The starting design is a nanobody modelled against a pyridoxamine 5'-phosphate oxidase family protein from Eubacteriales Family XIII. Incertae Sedis, possibly just one domain of it. Every structure and binding outcome here is a computed prediction, not a measurement.

Target sequence: MKEIINFLEQNKFGNLATSADGQPYVRPFEYGFKTDDGVFFYTSDDKAVYSQLQSNPKASFCATDENLTYVQLTGDVKFTDDKKYKDMMIQNSRNASKIYQSADNPQFKVFYMPHGHAMMHKHEGGYVCDENF

Starting nanobody: QVQLQESGGGLVQAGGSLRLSCAASGSISSDKNDGWYRQAPGKQRELVAAILSKGDTYYANSVKGRFTISRDNAANTVYLQMNSLKPEDTAVYYCNVDEYLSGGRTGEYWGQGTQVTVSS

Backbone model:
Amino acid sequence: MKEIINFLEQNKFGNLATSADGQPYVRPFEYGFKTDDGVFFYTSDDKAVYSQLQSNPKASFCATDENLTYVQLTGDVKFTDDKKYKDMMIQNSRNASKIYQSADNPQFKVFYMPHGHAMMHKHEGGYVCDENF
Amino acid sequence: QVQLQESGGGLVQAGGSLRLSCAASGSISSDKNDGWYRQAPGKQRELVAAILSKGDTYYANSVKGRFTISRDNAANTVYLQMNSLKPEDTAVYYCNVDEYLSGGRTGEYWGQGTQVTVSS
Repeated sequence: MKEIINFLEQNKFGNLATSADGQPYVRPFEYGFKTDDGVFFYTSDDKAVYSQLQSNPKASFCATDENLTYVQLTGDVKFTDDKKYKDMMIQNSRNASKIYQSADNPQFKVFYMPHGHAMMHKHEGGYVCDENF
Repeated sequence: QVQLQESGGGLVQAGGSLRLSCAASGSISSDKNDGWYRQAPGKQRELVAAILSKGDTYYANSVKGRFTISRDNAANTVYLQMNSLKPEDTAVYYCNVDEYLSGGRTGEYWGQGTQVTVSS
């Protein structure tokens, strides 16, 4: 899990997949951080991804680097109102800080995968790492 | 009813150290996230450091390497060791606890704050 998290910390920008009523959706998305409680992300309550996660709380996130190495996270999603996680997100993400200004913005929503599956694939050499968390 | 009391603030020269304490009174779950926030005049309150229920720690970039958060569960006390203090660290420091039971947040507690002033 250390190698996967290190990759995500260095390659925070990827894509998040969701689904609603059997229809898949995907958009650019930013990895936040990991704690022992799970992997954390943010969104706004006025975005389609928020409504999709409310109706079907399942997601997959994929980030890729310049060498075509990628990490994929897949799992169930929970939202949290815990101010510390919201503050950590605002202080850890320049984009979140710019968009929402503070953790007190009512549109600012933090969600996380408390458990899931993590996979890493290195293009060169065909290495695959596959772990549960 | 949980009450939080900060102590250890005061006036200190730049480069000095202070240790803040936050003692909790009353019954509180061990499933809790503890944090130290600060607010300087004219600025938004910011998270300085946190220690999460499973022991993970977080530090704001401005204090990383200088401040250390720790917790003594037997004493119901959370500490912030502040070393190499700078005038920019001047603020009111607040402790905060988010309490959990059965995976849900059941309480949010704040202290009244302690002033830290770092002179140049």

Numbering is sequential along each chain, without an antibody scheme. The nanobody's CDR2 sits against the target's Thr35, Asp36 and Asp37 and reaches Tyr85, Met88 and Gln91 on a neighbouring helix. CDR1 and CDR3 meet target Asp82 and Lys84, while framework residues Tyr37 and Leu47 rest on target Asp87. Each mutant is made from, and compared with, the best design so far, called the parent.

## Mutant 1: D56E+Y100F

Binder Asp56 lies against target Thr35 and Asp36, hydrogen bonding to the latter's backbone despite their like charges. Binder Tyr100 hydrogen bonds to target Asp82. Predicted affinity decreases sharply, and the mutant cannot be placed reliably. Either a longer acid or a missing hydroxyl could be responsible.

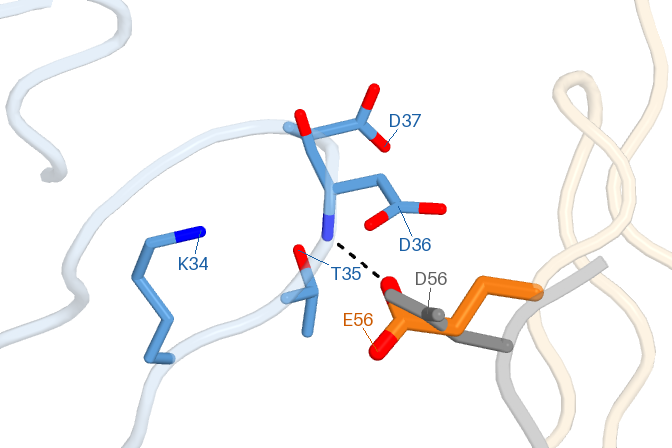
D56E near target Thr35, Asp36 and Asp37, with the old side chain gray, the new one orange and target residues blue. Throughout, dashed lines are the polar contacts of just the one model drawn; a bond that most other predictions lack is treated as absent in the text.

## Mutant 2: N33D+D98K+R105H

Binder Asn33 hydrogen bonds to target Asp82 and Lys84, Asp98 forms a salt bridge with that lysine, and Arg105 grazes target Asp81 and Asp82. The trio is predicted to destabilize the complex severely, leaving its geometry uncertain. Asp33 might repel Asp82, and Lys98 might repel Lys84.

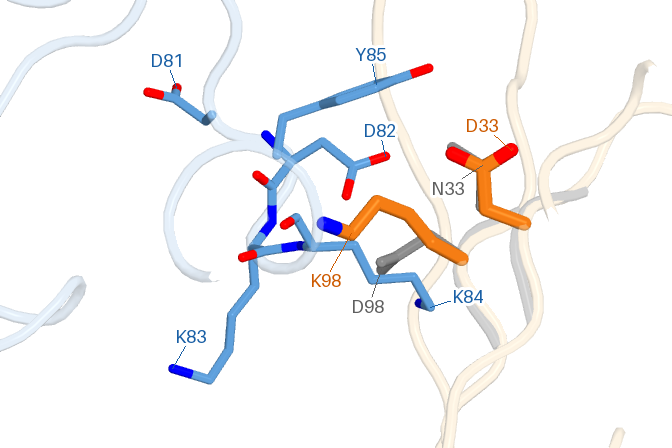
D98K and N33D overlaid on the parent's pose, near target Asp82 and Lys84.

## Mutant 3: N33Y+Y100R+E108W

Binder Asn33 and Tyr100 both hydrogen bond to target Asp82, while Glu108 only brushes target Lys83. Predicted affinity decreases steeply, with no dependable model of the complex. Two swaps add considerable bulk, but none of the three can be blamed individually.

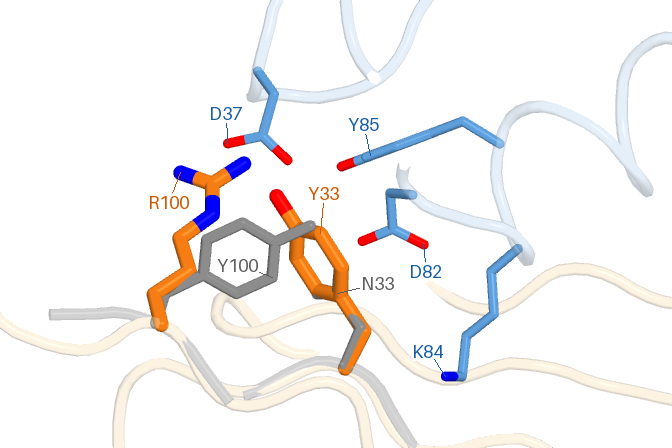
N33Y and Y100R overlaid on the parent's pose, near target Asp37, Asp82 and Lys84.

## Mutant 4: K54V

Binder Lys54 leans on target Asp36 and forms a salt bridge with Asp37. Valine is predicted to destabilize the complex greatly, and no convincing pose emerges. This acidic loop probably needs a long, positively charged partner.

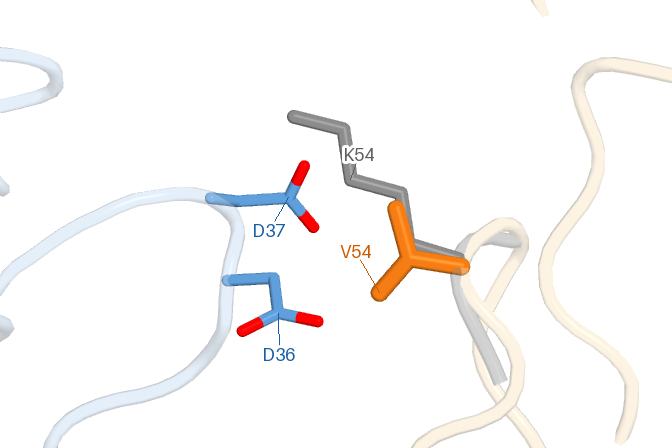
K54V overlaid on the parent's pose, beside target Asp36 and Asp37.

## Mutant 5: L52Y+D56Q+D98M

Binder Leu52 nestles against target Thr35 and Tyr85, Asp56 bonds to the backbone of target Asp36, and Asp98 pairs with target Lys84. A large decrease in predicted affinity follows, and the placement becomes unreliable. Crowding by Tyr52 is one possibility among several.

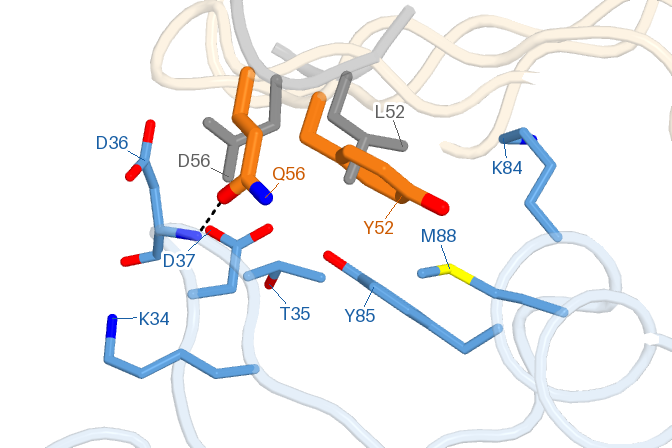
L52Y and D56Q near target Thr35, Asp36 and Tyr85.

## Mutant 6: L52A

Here only binder Leu52, the contact with target Thr35 and Tyr85, changes. Predicted affinity decreases drastically, without a trustworthy pose. Alanine's methyl group is probably too small to fill the space between them.

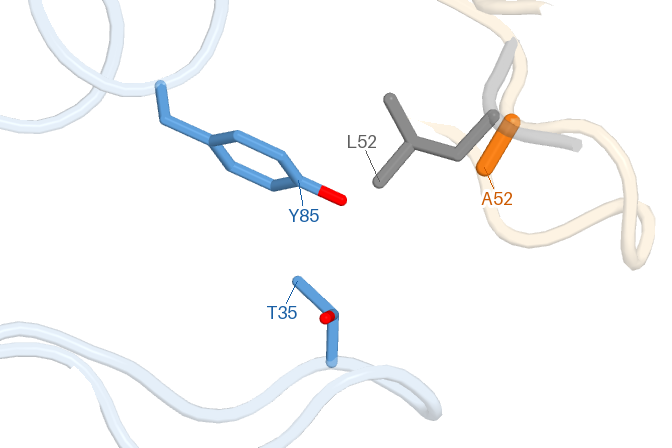
L52A overlaid on the parent's pose, beside target Thr35 and Tyr85.

## Mutant 7: Y100K

Binder Tyr100 rests on target Asp82 and hydrogen bonds to it. Lysine is predicted to stabilize the complex, so Y100K joins the parent. The new side chain forms a salt bridge with target Asp37 instead, suggesting that positive charge suits this acidic neighbourhood.

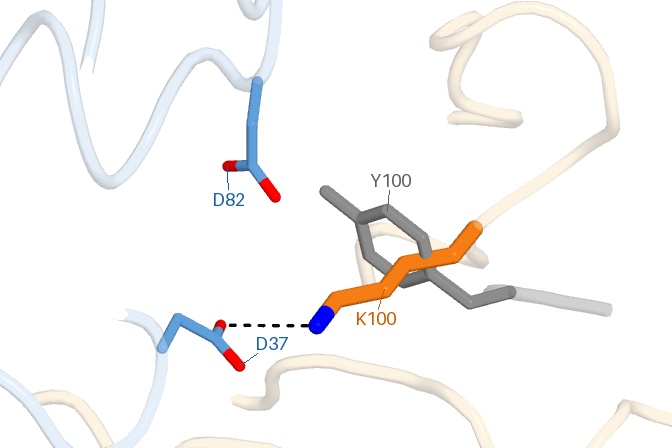
Y100K with target Asp37 and Asp82.

## Mutant 8: T106V

Binder Thr106 sits against target Asp82. Predicted affinity is essentially unchanged, and the parent stays. Valine, similar in shape, keeps the contact, so the hydroxyl appears dispensable.

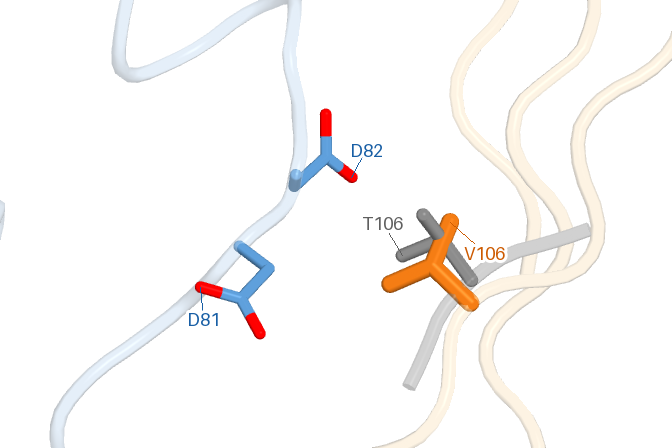
T106V beside target Asp81 and Asp82.

## Mutant 9: D56I+G104T

Binder Asp56 hydrogen bonds to the backbone of target Asp36, and Gly104 skims target Asp81. The pair is predicted to destabilize the complex badly, and its arrangement is unresolved. Isoleucine's side chain cannot make that bond, though replacing a flexible glycine could also distort CDR3.

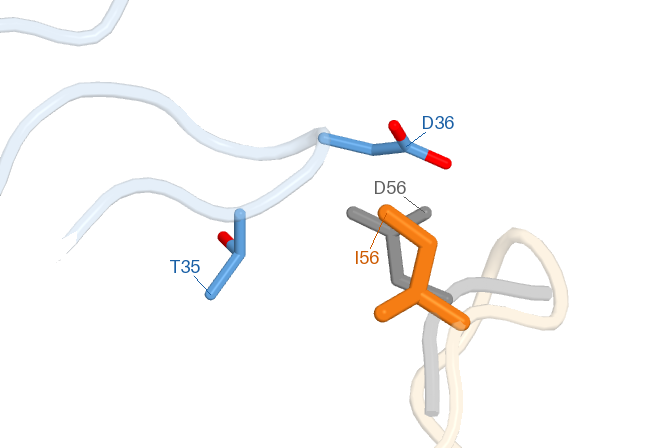
D56I beside target Thr35 and Asp36.

## Mutant 10: D98E

Binder Asp98 bridges to target Lys84 but also presses against the like-charged Asp82. With glutamate, predicted affinity decreases. Glu98 touches target Asp82 and Lys83 and loses the salt bridge, so it probably keeps the repulsion without the compensation.

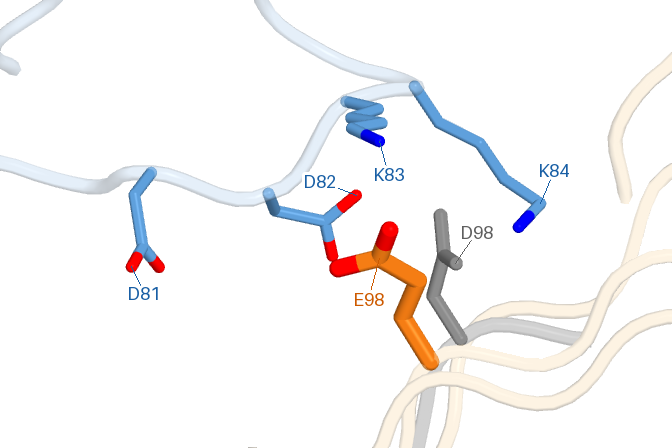
D98E among target Asp81, Asp82, Lys83 and Lys84.

## Mutant 11: D98Y

The same binder aspartate, between target Asp82 and Lys84, now becomes aromatic. Predicted affinity increases, and D98Y is carried forward.

Tyr98 lies across target Asp81 and Asp82, and binder Tyr37 and Leu47 gain contact with target Lys84. Removing repulsion and adding packing apparently outweigh the lost salt bridges, both at position 98 and between binder Lys100 and target Asp37.

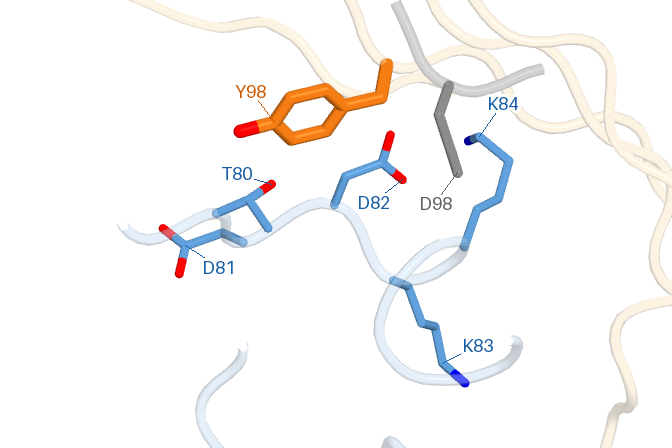
D98Y near target Asp81, Asp82 and Lys84.

## Mutant 12: D34E+N96D+K100G

Binder Asp34 grazes target Lys84, Asn96 hydrogen bonds to it, and Lys100 now hydrogen bonds to target Tyr112. Together the swaps are predicted to destabilize the complex.

Glu34 stays marginal, and Gly100 has no lasting contact. Asp96 gains a salt bridge with Lys84, but it and binder Glu108 sit near target Asp82. Making the binder more negative beside that acid may be the cost.

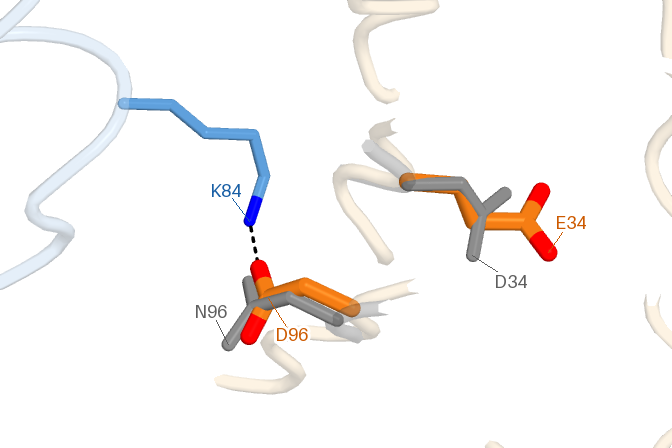
N96D and D34E near target Lys84.

## Mutant 13: K54R+K100R

In this parent, binder Lys54 rests against target Asp36, and Lys100 bonds to target Tyr112. Predicted affinity increases, and both arginines are kept.

Arg54 adds a hydrogen bond to the Asp36 backbone, while Arg100 restores the salt bridge with target Asp37. Arginine's reach and broad charged tip could help at either site.

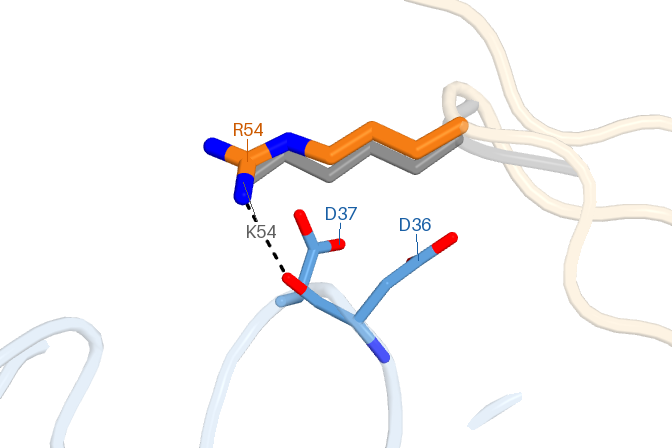
K54R beside target Asp36 and Asp37.

## Mutant 14: R100K

This swap reverts only binder Arg100, the partner of target Asp37. The result is a decrease in predicted affinity. Lys100 loses the bridge and merely brushes target Tyr112, suggesting that arginine reaches Asp37 more dependably in this setting.

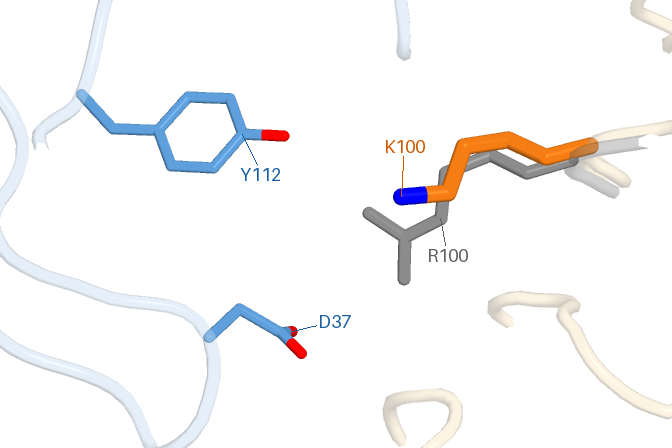
R100K with target Asp37 and Tyr112.

## Mutant 15: D34N+L52F+Y58F

Binder Asp34 lies at the edge of target Lys84, and Leu52 touches target Thr35 and Tyr85. Binder Tyr58 covers target Met88 and Gln91, hydrogen bonding to the glutamine. The combination is predicted to destabilize the complex.

Asn34 remains peripheral, and Phe58 keeps the packing without the hydrogen bond. Phe52 leaves Thr35 to contact target Lys84, Tyr85 and Met88. Its ring may fit less well than leucine, though that swap is not isolated.

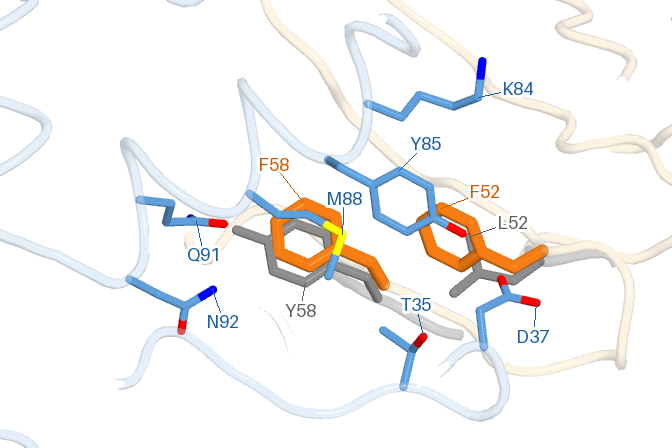
L52F and Y58F near target Thr35, Tyr85, Met88 and Gln91.

## Mutant 16: R54K+Y58F+Y98F

Binder Arg54 bonds to the backbone of target Asp36, Tyr58 meets target Met88 and Gln91, and Tyr98 covers target Asp81 and Asp82. Predicted affinity increases, and all three swaps enter the parent.

Lys54 keeps the backbone bond, both phenylalanines keep their packing, and binder Ser53 gains a hydrogen bond to target Asp37. Neither tyrosine hydroxyl seems essential, but the contacts do not reveal which swap brings the gain.

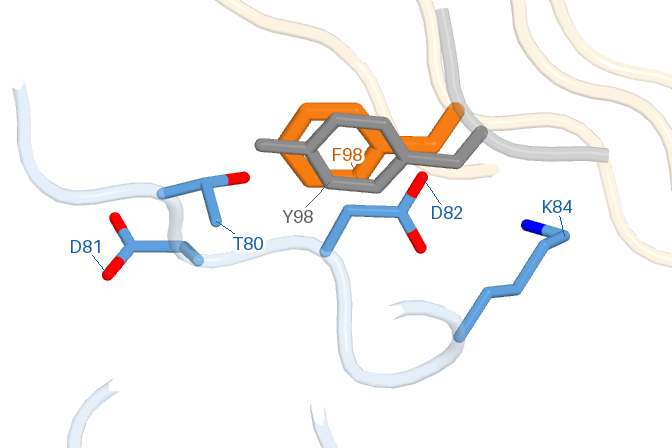
Y98F near target Asp81, Asp82 and Lys84.

## Mutant 17: F58H

Binder Phe58 lies over target Met88 and Gln91. Histidine is predicted to destabilize the complex. It touches Met88 and hydrogen bonds to Gln91, but binder Tyr59 and Asn61 lose their backbone bonds to that glutamine, and Ser53 loses its bond to target Asp37. The smaller, more polar ring probably covers the helix less well.

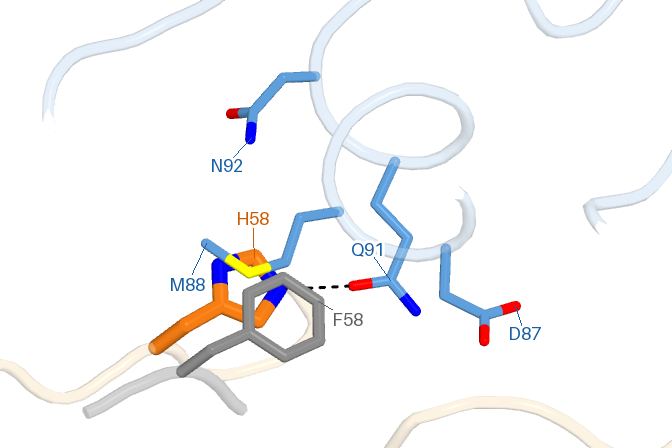
F58H beside target Met88 and Gln91.

## Mutant 18: F58L

Binder Phe58, against target Met88 and Gln91, now gives way to an aliphatic side chain. Predicted affinity decreases sharply, and the pose is no longer credible. Hydrophobicity alone seems insufficient where a broad, flat ring sat.

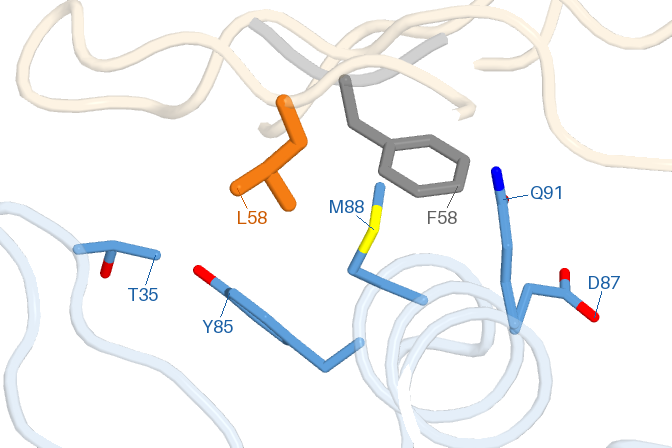
F58L near target Tyr85, Met88 and Gln91.

## What the predictions favor

The best design is mutant 16, which differs from the start by Y58F+D98F+Y100R. Its interface is confidently modelled, and its predicted affinity is far higher.

Final nanobody: QVQLQESGGGLVQAGGSLRLSCAASGSISSDKNDGWYRQAPGKQRELVAAILSKGDTFYANSVKGRFTISRDNAANTVYLQMNSLKPEDTAVYYCNVFERLSGGRTGEYWGQGTQVTVSS

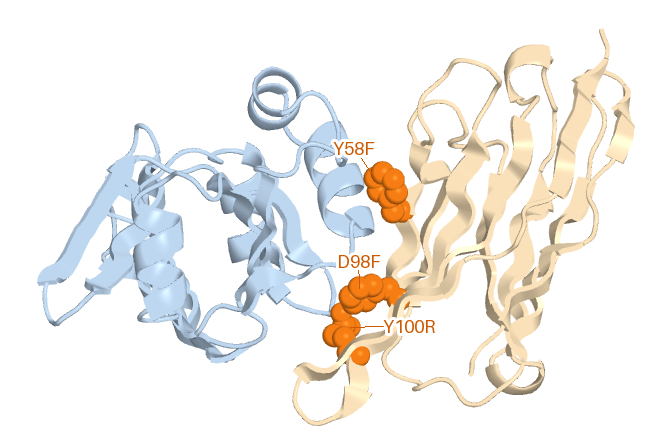
The whole final complex, with the target pale blue, the binder pale orange and side chains that differ from the start as orange spheres.

At the target's Asp36 and Asp37, the predictions favor long, positive side chains: lysine or arginine at binder position 54, and arginine at 100. They favor a neutral aromatic ring at 98, over target Asp81 and Asp82, and phenylalanine or tyrosine at 58, over target Met88 and Gln91. Leucine is the best option tried at 52, against target Thr35 and Tyr85.

Binder Asn33, Asp56 and Asn96 supply hydrogen bonds that look worth keeping, although they were only changed alongside other swaps. Framework Tyr37, Leu47 and Asn61, never varied, also grip the helix. The predictions argue against acidic side chains near target Asp82, alanine at 52, valine at 54, and histidine or leucine at 58.